# A nanobody against a Marinimicrobium nucleotidyltransferase-like protein

A tryptophan on one of the target's helices marks this site, with glutamates, leucines and other aromatic residues around it. The target is a nucleotidyltransferase-like protein from Marinimicrobium, and the binder is a nanobody. All structures and outcomes here reflect a model's prediction of the interface, and none comes from an experiment.

Target sequence: MTNNDLDRLSAHLANRFPELEICALIGSRARGDAHPDSDWDFAIQWVKAPNDTWSTLTQTETLRLDLANWLSVPAEAIDLVELPTAGLAMRAAVAEEGLPLITRLPWFHFLSRTWRDLEEHYWNDVYAA

Starting nanobody: QVQLQESGGGLVQPGGSLRLSCAASGRTFSTFYMSWFRQAPGKEREFVATALVRHDRTFYADSVQGRFTVSRDNAKNTVYLQMNSLKPEDTAVYYCAIYGRNSGGIPLFYWGQGTQVTVSS

Co-folded model of the target and the binder:
Amino acid sequence: MTNNDLDRLSAHLANRFPELEICALIGSRARGDAHPDSDWDFAIQWVKAPNDTWSTLTQTETLRLDLANWLSVPAEAIDLVELPTAGLAMRAAVAEEGLPLITRLPWFHFLSRTWRDLEEHYWNDVYAA
Amino acid sequence: QVQLQESGGGLVQPGGSLRLSCAASGRTFSTFYMSWFRQAPGKEREFVATALVRHDRTFYADSVQGRFTVSRDNAKNTVYLQMNSLKPEDTAVYYCAIYGRNSGGIPLFYWGQGTQVTVSS
Repeated sequence: MTNNDLDRLSAHLANRFPELEICALIGSRARGDAHPDSDWDFAIQWVKAPNDTWSTLTQTETLRLDLANWLSVPAEAIDLVELPTAGLAMRAAVAEEGLPLITRLPWFHFLSRTWRDLEEHYWNDVYAA
Repeated sequence: QVQLQESGGGLVQPGGSLRLSCAASGRTFSTFYMSWFRQAPGKEREFVATALVRHDRTFYADSVQGRFTVSRDNAKNTVYLQMNSLKPEDTAVYYCAIYGRNSGGIPLFYWGQGTQVTVSS
């Protein structure tokens, strides 16, 4: 995916999903070592919904289908990671290798929190050793 | 281990321009993000702009979009902030920050000492 393709996708997502506050391409497609059959992995975060899990599930499935259509791939080829529930290892991969498509203050807050947690984790391992 | 040195701050009139520099020196360091933050008196430190090294992309706070431009020199591990159309509300101490890993793979986050920018007639 070229930088021009990324800009077009970013504009598309911002227009279609105004409540999507973080979206980053991750995995082999972000690293540049994907095969043609590789999945498309995205890390996402929605604006906090005030009232239910049902709305979040619907938004995520709608996004999956939209991405599949935009990329001309089956929906099964789209893997979505929801950052609020991701563990530290996944957060680290997103922070270090991810290509952000929607990146305002929430992206910076995610980076800052993840960097702090990585430093604390490494410091604890040094003490344990 | 890594030292960050900001420069280029000063006093400027509204509508003027300044260019800040932040140079990283020291041992080998793989840089993922090079960022600018600022802190005005009595306020919390806030994000200004970031350069993403791996993907050659930039990202800006809404308050500076279109007026500020971040750039970098990969060979020198230096990030720049070109500030145009400056306003009194841009008055702050500007800090650069670098997230990355050292040669041992340790995830580290470095702050600079800050440089004062004052926009006043």

Residues are numbered sequentially along each chain, without an antibody numbering scheme. Substitutions are always in the binder, and each trial is compared with the parent sequence, the best design up to that point.

## The CDR2 arginines and other binding loops

What does R54W/R57S do in CDR2, where Arg54 grazes the target's Glu96 and Glu97 and Arg57 forms a salt bridge with its Asp7? The modelled interface deteriorates sharply, leaving no reliable pose. Removing two positive charges beside acidic residues is a plausible cause, though their shares cannot be separated.

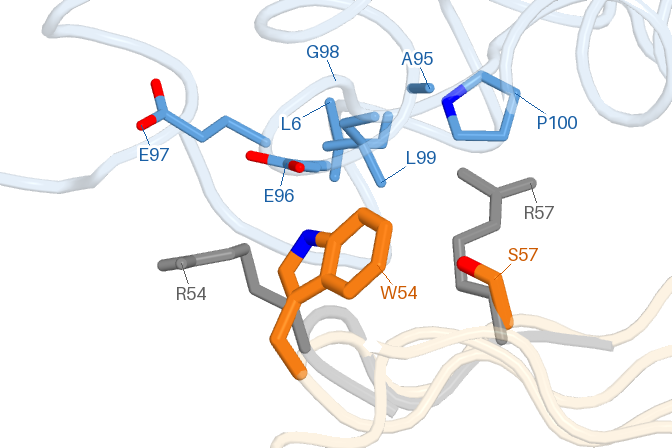
R54W/R57S laid onto the earlier pose near the target's Glu96 and Glu97, with old side chains gray, new ones orange and target residues blue. Only one of the repeated predictions is pictured each time, with dashes for its possible hydrogen bonds; the description keeps to bonds found in a majority of the models.

How does R57Y/I106V fare, changing the partner of the target's Asp7 and a CDR3 isoleucine resting on its Tyr122? The pair is predicted to destabilize the complex, and the binder's placement becomes uncertain. Tyrosine cannot supply the charge for a salt bridge, and the shorter valine may cover less of the ring.

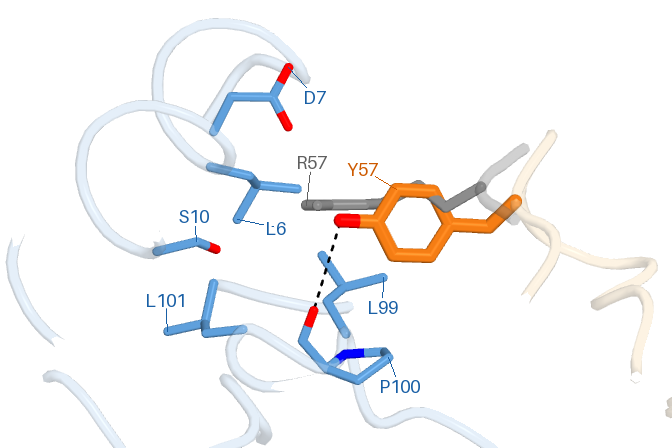
R57Y beside the target's Leu6, Asp7 and Leu99.

What about Y33R/R57Q? Besides Arg57, it replaces Tyr33 of CDR1, which hydrogen-bonds to the backbone of the target's Ala95 and lies against Ala95, Leu111 and Trp115. The modelled interface deteriorates greatly, with no dependable binding mode. Arginine probably suits this nonpolar patch poorly, and glutamine again removes the charge facing Asp7.

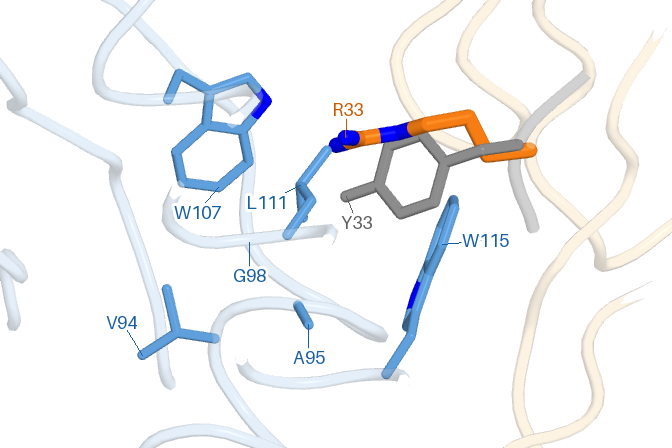
Y33R laid onto the earlier pose near the target's Ala95, Leu111 and Trp115.

## CDR3 and CDR1

What follows from R101M/I106P, given that Arg101 pairs with the target's Glu96 and Ile106 touches its Tyr122? A large destabilization is predicted, and no pose can be trusted. Methionine gives up the salt bridge, while proline restricts the backbone and may reshape CDR3.

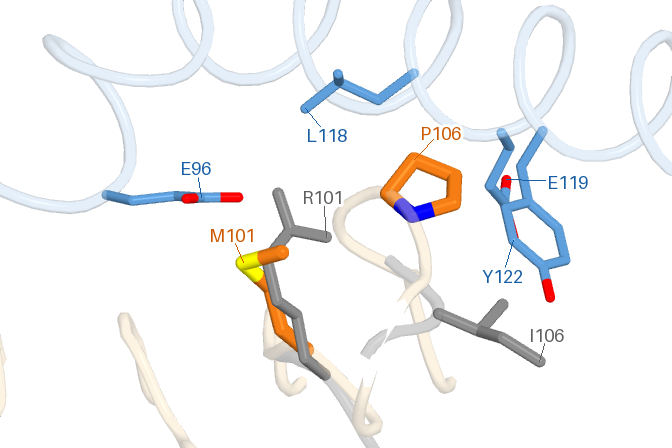
R101M/I106P laid onto the earlier pose near the target's Glu96 and Tyr122.

Does M34D matter, when Met34 of CDR1 has no lasting contact with the target? The modelled interface improves, and M34D joins the parent sequence. Asp34 makes no steady contact either, so direct interactions do not explain the gain. This position usually points into a nanobody's core, so the effect of a charge on folding would need checking.

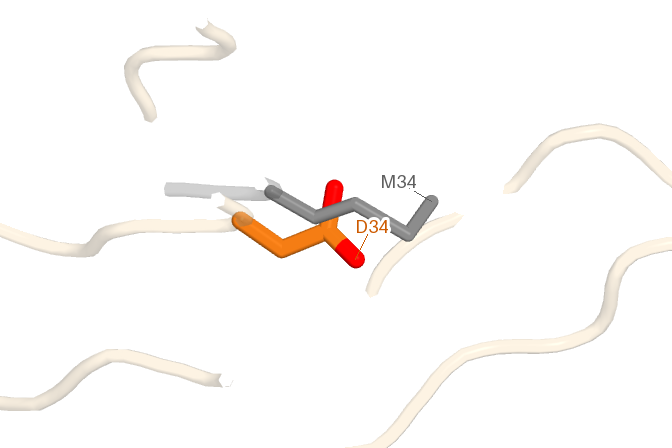
M34D, with no target residue close enough to be drawn.

What happens with G100S/I106L, where the backbone of Gly100 hydrogen-bonds to the target's Trp115 and Ile106 meets its Tyr122? The complex is predicted to be much less stable. The pose shifts and Ser100 loses the hydrogen bond. Leu106 reaches the target's Trp115 as well as Tyr122, and Phe109 gains its Leu111, but CDR2 loses contacts with its Glu97 and Pro100. A side chain at position 100 may disturb the loop's close approach to the helix.

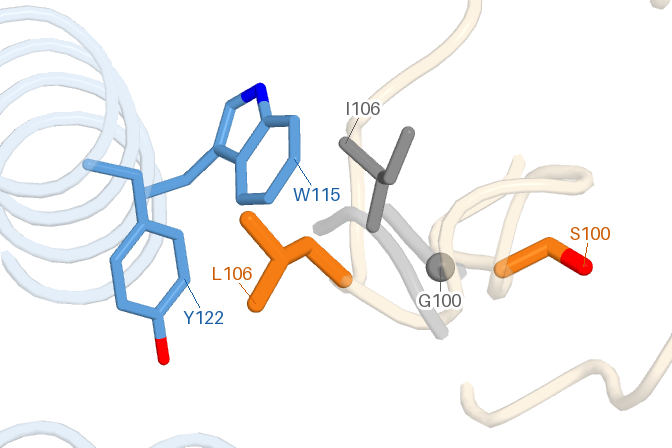
G100S/I106L beside the target's Trp115 and Tyr122.

How does the complex respond to F32K/L108Y? Phe32 lies against the target's Glu96 and Trp115, and the backbone of the binder's Leu108 hydrogen-bonds to that tryptophan. The modelled interface deteriorates severely and has no well-defined pose. Lysine could in principle pair with Glu96, but it lacks the flat ring, and tyrosine may also unsettle CDR3.

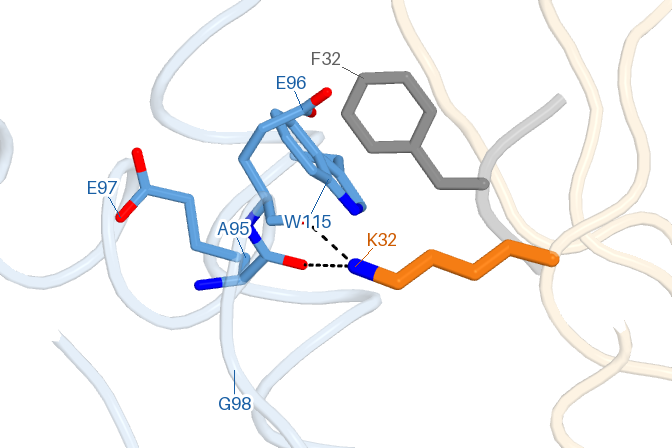
F32K near the target's Glu96 and Trp115.

And F32L alone, placing a leucine where the ring meets the target's Glu96 and Trp115? It is predicted to destabilize the complex strongly, with the binder no longer reliably placed. This isolates position 32 and suggests that hydrophobicity is insufficient there: the size or flatness of phenylalanine seems to matter.

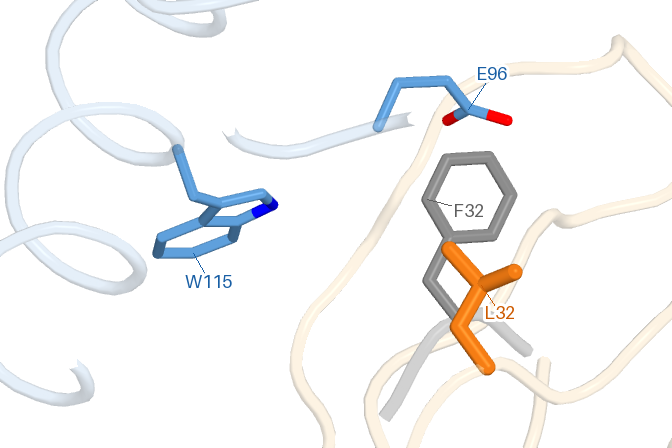
F32L beside the target's Glu96 and Trp115.

## The Pro100 loop and the Trp115 helix of the target

What comes of Y33F/L52I? In the parent sequence, Tyr33 now hydrogen-bonds to the target's Trp107 and contacts Trp107 and Leu111, while Leu52 covers its Leu99 and Pro100. The modelled interface deteriorates markedly, yielding no credible pose. Phenylalanine lacks the hydroxyl for that hydrogen bond, a possible cause, although this trial cannot separate the two substitutions.

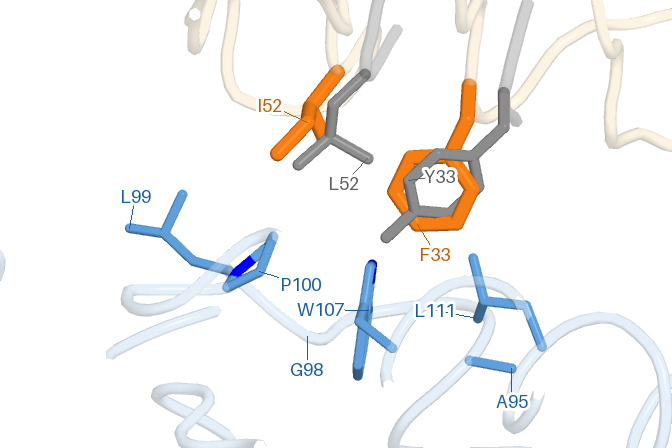
Y33F/L52I near the target's Leu99, Pro100, Trp107 and Leu111.

What is the effect of L52V/R101L, altering the contact with the target's Leu99 and Pro100 and the salt bridge to its Glu96? The prediction is a far less stable complex of uncertain geometry. Valine may be too short to cover the loop, and leucine, like methionine earlier, cannot balance the charge of Glu96.

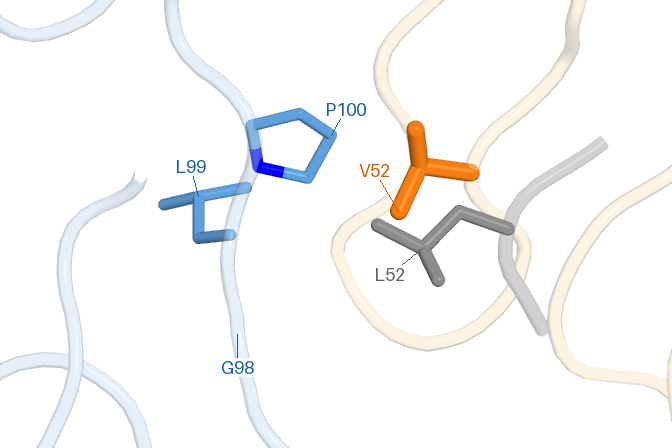
L52V beside the target's Gly98, Leu99 and Pro100.

How does G100R/F109P turn out, with Gly100 bonded through its backbone to the target's Trp115 and Phe109 resting on Ser112 and Trp115? Here the modelled interface deteriorates greatly, and no convincing arrangement emerges. Arginine may crowd the spot that glycine occupies, while proline removes an aromatic face and constrains the loop.

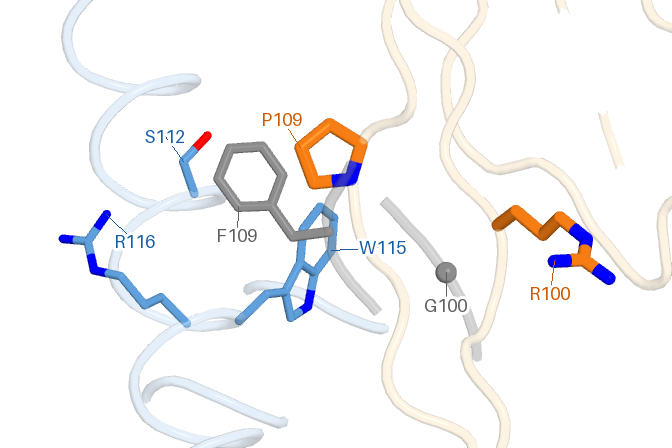
G100R/F109P near the target's Ser112, Trp115 and Arg116.

What about P107K/F109L, which replaces a proline lying on the target's Leu118 and Glu119 along with the same phenylalanine? This is predicted to destabilize the complex substantially, leaving the pose unresolved. Despite the nearby glutamate, lysine may be a poor trade for proline's rigidity, and leucine offers Trp115 no ring.

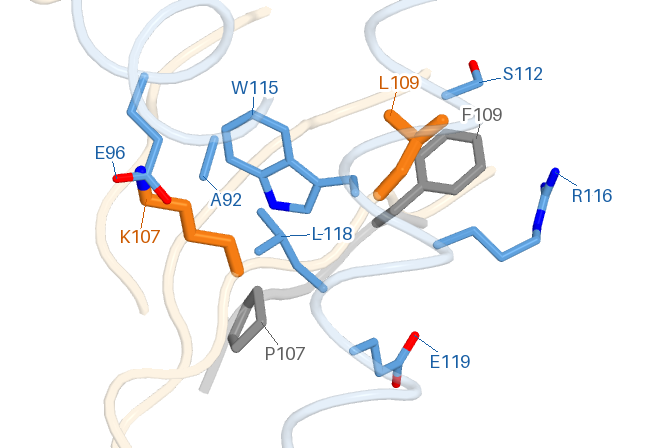
P107K/F109L laid onto the earlier pose near the target's Trp115, Leu118 and Glu119.

What does Y33F/Y99D bring? Tyr33 hydrogen-bonds to the target's Trp107, while Tyr99 lies across its Leu111, Ser112 and Trp115 and hydrogen-bonds to Ser112. The modelled interface deteriorates steeply, again without a trustworthy pose. The Tyr33 hydroxyl is lost, and aspartate puts a charge against a largely nonpolar surface, so either could be responsible.

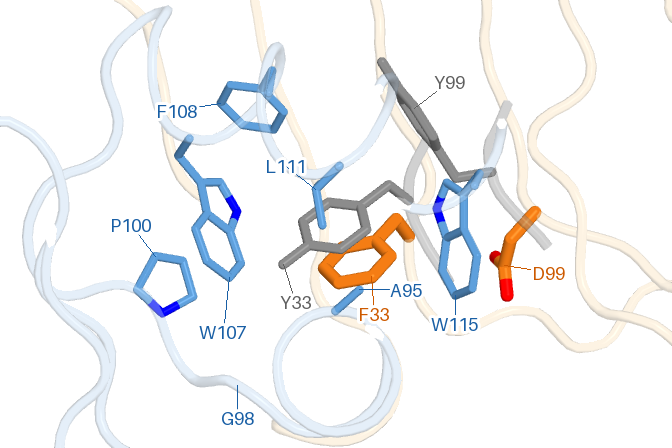
Y33F/Y99D near the target's Trp107, Phe108, Leu111 and Trp115.

How does S30D/L52I compare, when Ser30 has no steady partner and Leu52 touches the target's Leu99 and Pro100? It is predicted to stabilize the complex greatly, and both substitutions are carried forward. Asp30 makes no lasting contact, and Ile52 keeps only Pro100. The binder's Phe47 gains the target's Thr103, Phe59 moves from Pro100 to Leu99, and Pro107 reaches Trp115. The binder may be seated better, but neither substitution can take sole credit. Since isoleucine is acceptable here, Y33F becomes the likelier problem in Y33F/L52I.

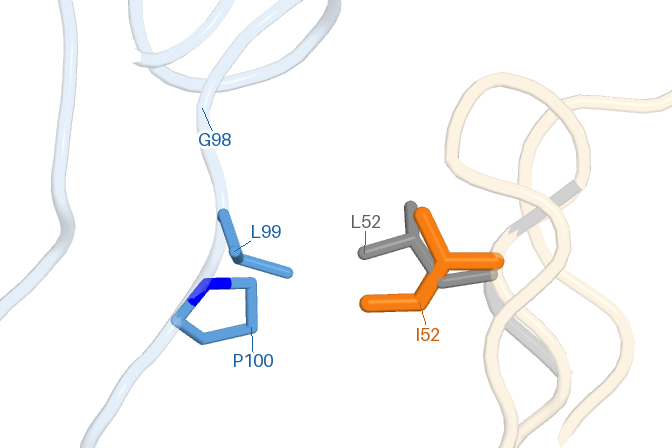
L52I beside the target's Gly98, Leu99 and Pro100.

## Aromatic contacts and their neighbors

What results from Y99Q/I106W? Tyr99 covers the target's Leu111, Ser112 and Trp115, hydrogen-bonding to Ser112 and the Phe108 backbone, while Ile106 touches its Tyr122 and Trp123. The modelled interface deteriorates considerably. Gln99 keeps Leu111 and Trp115 but loses the hydrogen bonds, and Phe109 loses the target's Arg116. Trp106 extends its contacts to the target's Tyr127, yet that added reach apparently cannot make up for the losses.

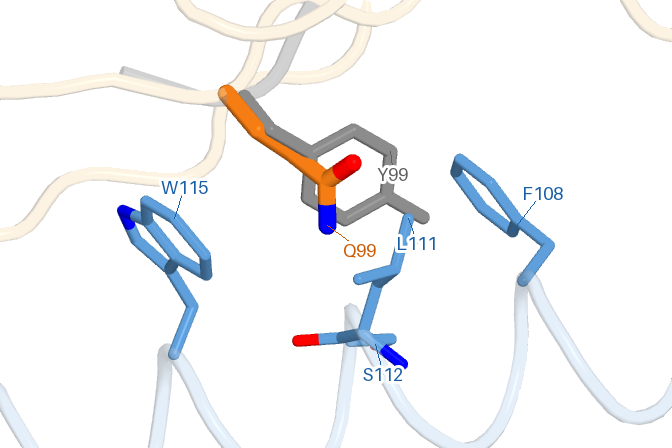
Y99Q near the target's Phe108, Leu111, Ser112 and Trp115.

What happens under F59G/N102T, where Phe59 rests on the target's Leu99 and Thr103 and Asn102 has no regular contact? The modelled interface improves, and the parent sequence takes both substitutions. Gly59 only brushes Thr103, and Thr102 stays out of steady contact. Arg57 gains the target's Leu6, Pro107 trades its Trp115 for Tyr122, and Phe109 loses its Arg116. Removing the ring may let CDR2 settle differently, but the contacts give no clear explanation and N102T may contribute.

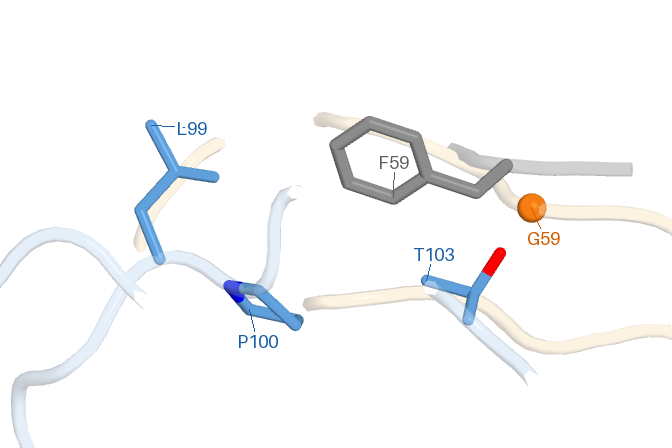
F59G near the target's Leu99, Pro100 and Thr103.

What does S35K/Y99S do, with Ser35 against the target's Phe108 and Tyr99 spanning its Leu111, Ser112 and Trp115? It is predicted to destabilize the complex heavily, and no firm pose remains. A long, charged lysine probably fits badly beside Phe108, and serine is too small to cover the surface beneath the tyrosine.

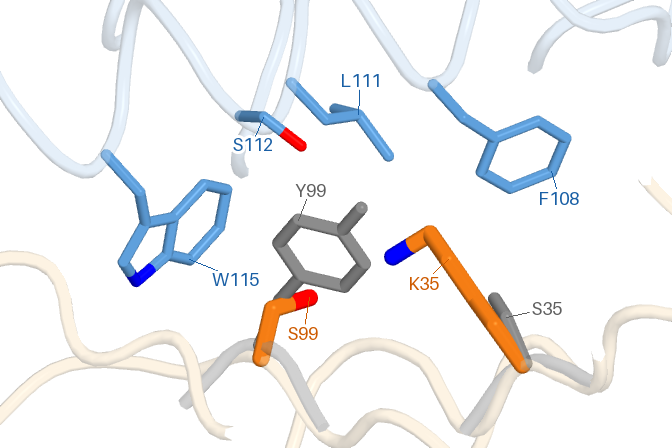
S35K/Y99S laid onto the earlier pose near the target's Phe108, Leu111, Ser112 and Trp115.

## What the target wants from a binder

The best design carries S30D/M34D/L52I/F59G/N102T. Its modelled interface is far better than the starting one and is predicted with confidence.

Final nanobody: QVQLQESGGGLVQPGGSLRLSCAASGRTFDTFYDSWFRQAPGKEREFVATAIVRHDRTGYADSVQGRFTVSRDNAKNTVYLQMNSLKPEDTAVYYCAIYGRTSGGIPLFYWGQGTQVTVSS

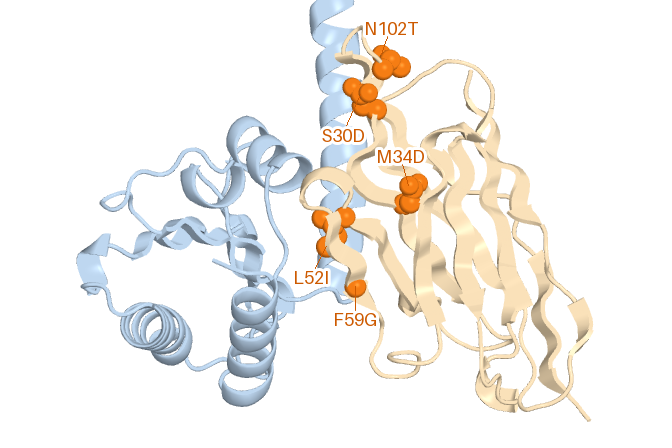
The final complex, with the target pale blue, the binder pale orange and side chains that differ from the start as orange spheres.

The predictions favor aromatic side chains around the target's Trp115: the binder's Phe32, Tyr99 and Phe109, supported by backbone hydrogen bonds from Gly100 and Leu108. Tyrosines at positions 33 and 99 both pack and hydrogen-bond, to the target's Trp107 and Ser112 respectively. The small Ser35 and the framework's Phe37 and Phe47 meet the target's Phe108.

Around this center, the predictions favor arginines at positions 57 and 101, facing the target's Asp7 and Glu96, and His55 bonded to the backbone of its Glu97 and Gly98. Compact nonpolar residues complete the surface, with Ile52 on the target's Pro100, and Ile106 and Pro107 on its Tyr122.

The predictions argue against removing those salt bridges, shrinking the aromatics around Trp115, dropping the Tyr33 hydroxyl, adding a side chain at position 100 or placing charges on the nonpolar patch. Only Phe32 is tested alone among these, so the rest is inferred from paired substitutions. The predicted gains come from changes at the margins of the interface or away from it, which leave the central side chains in place.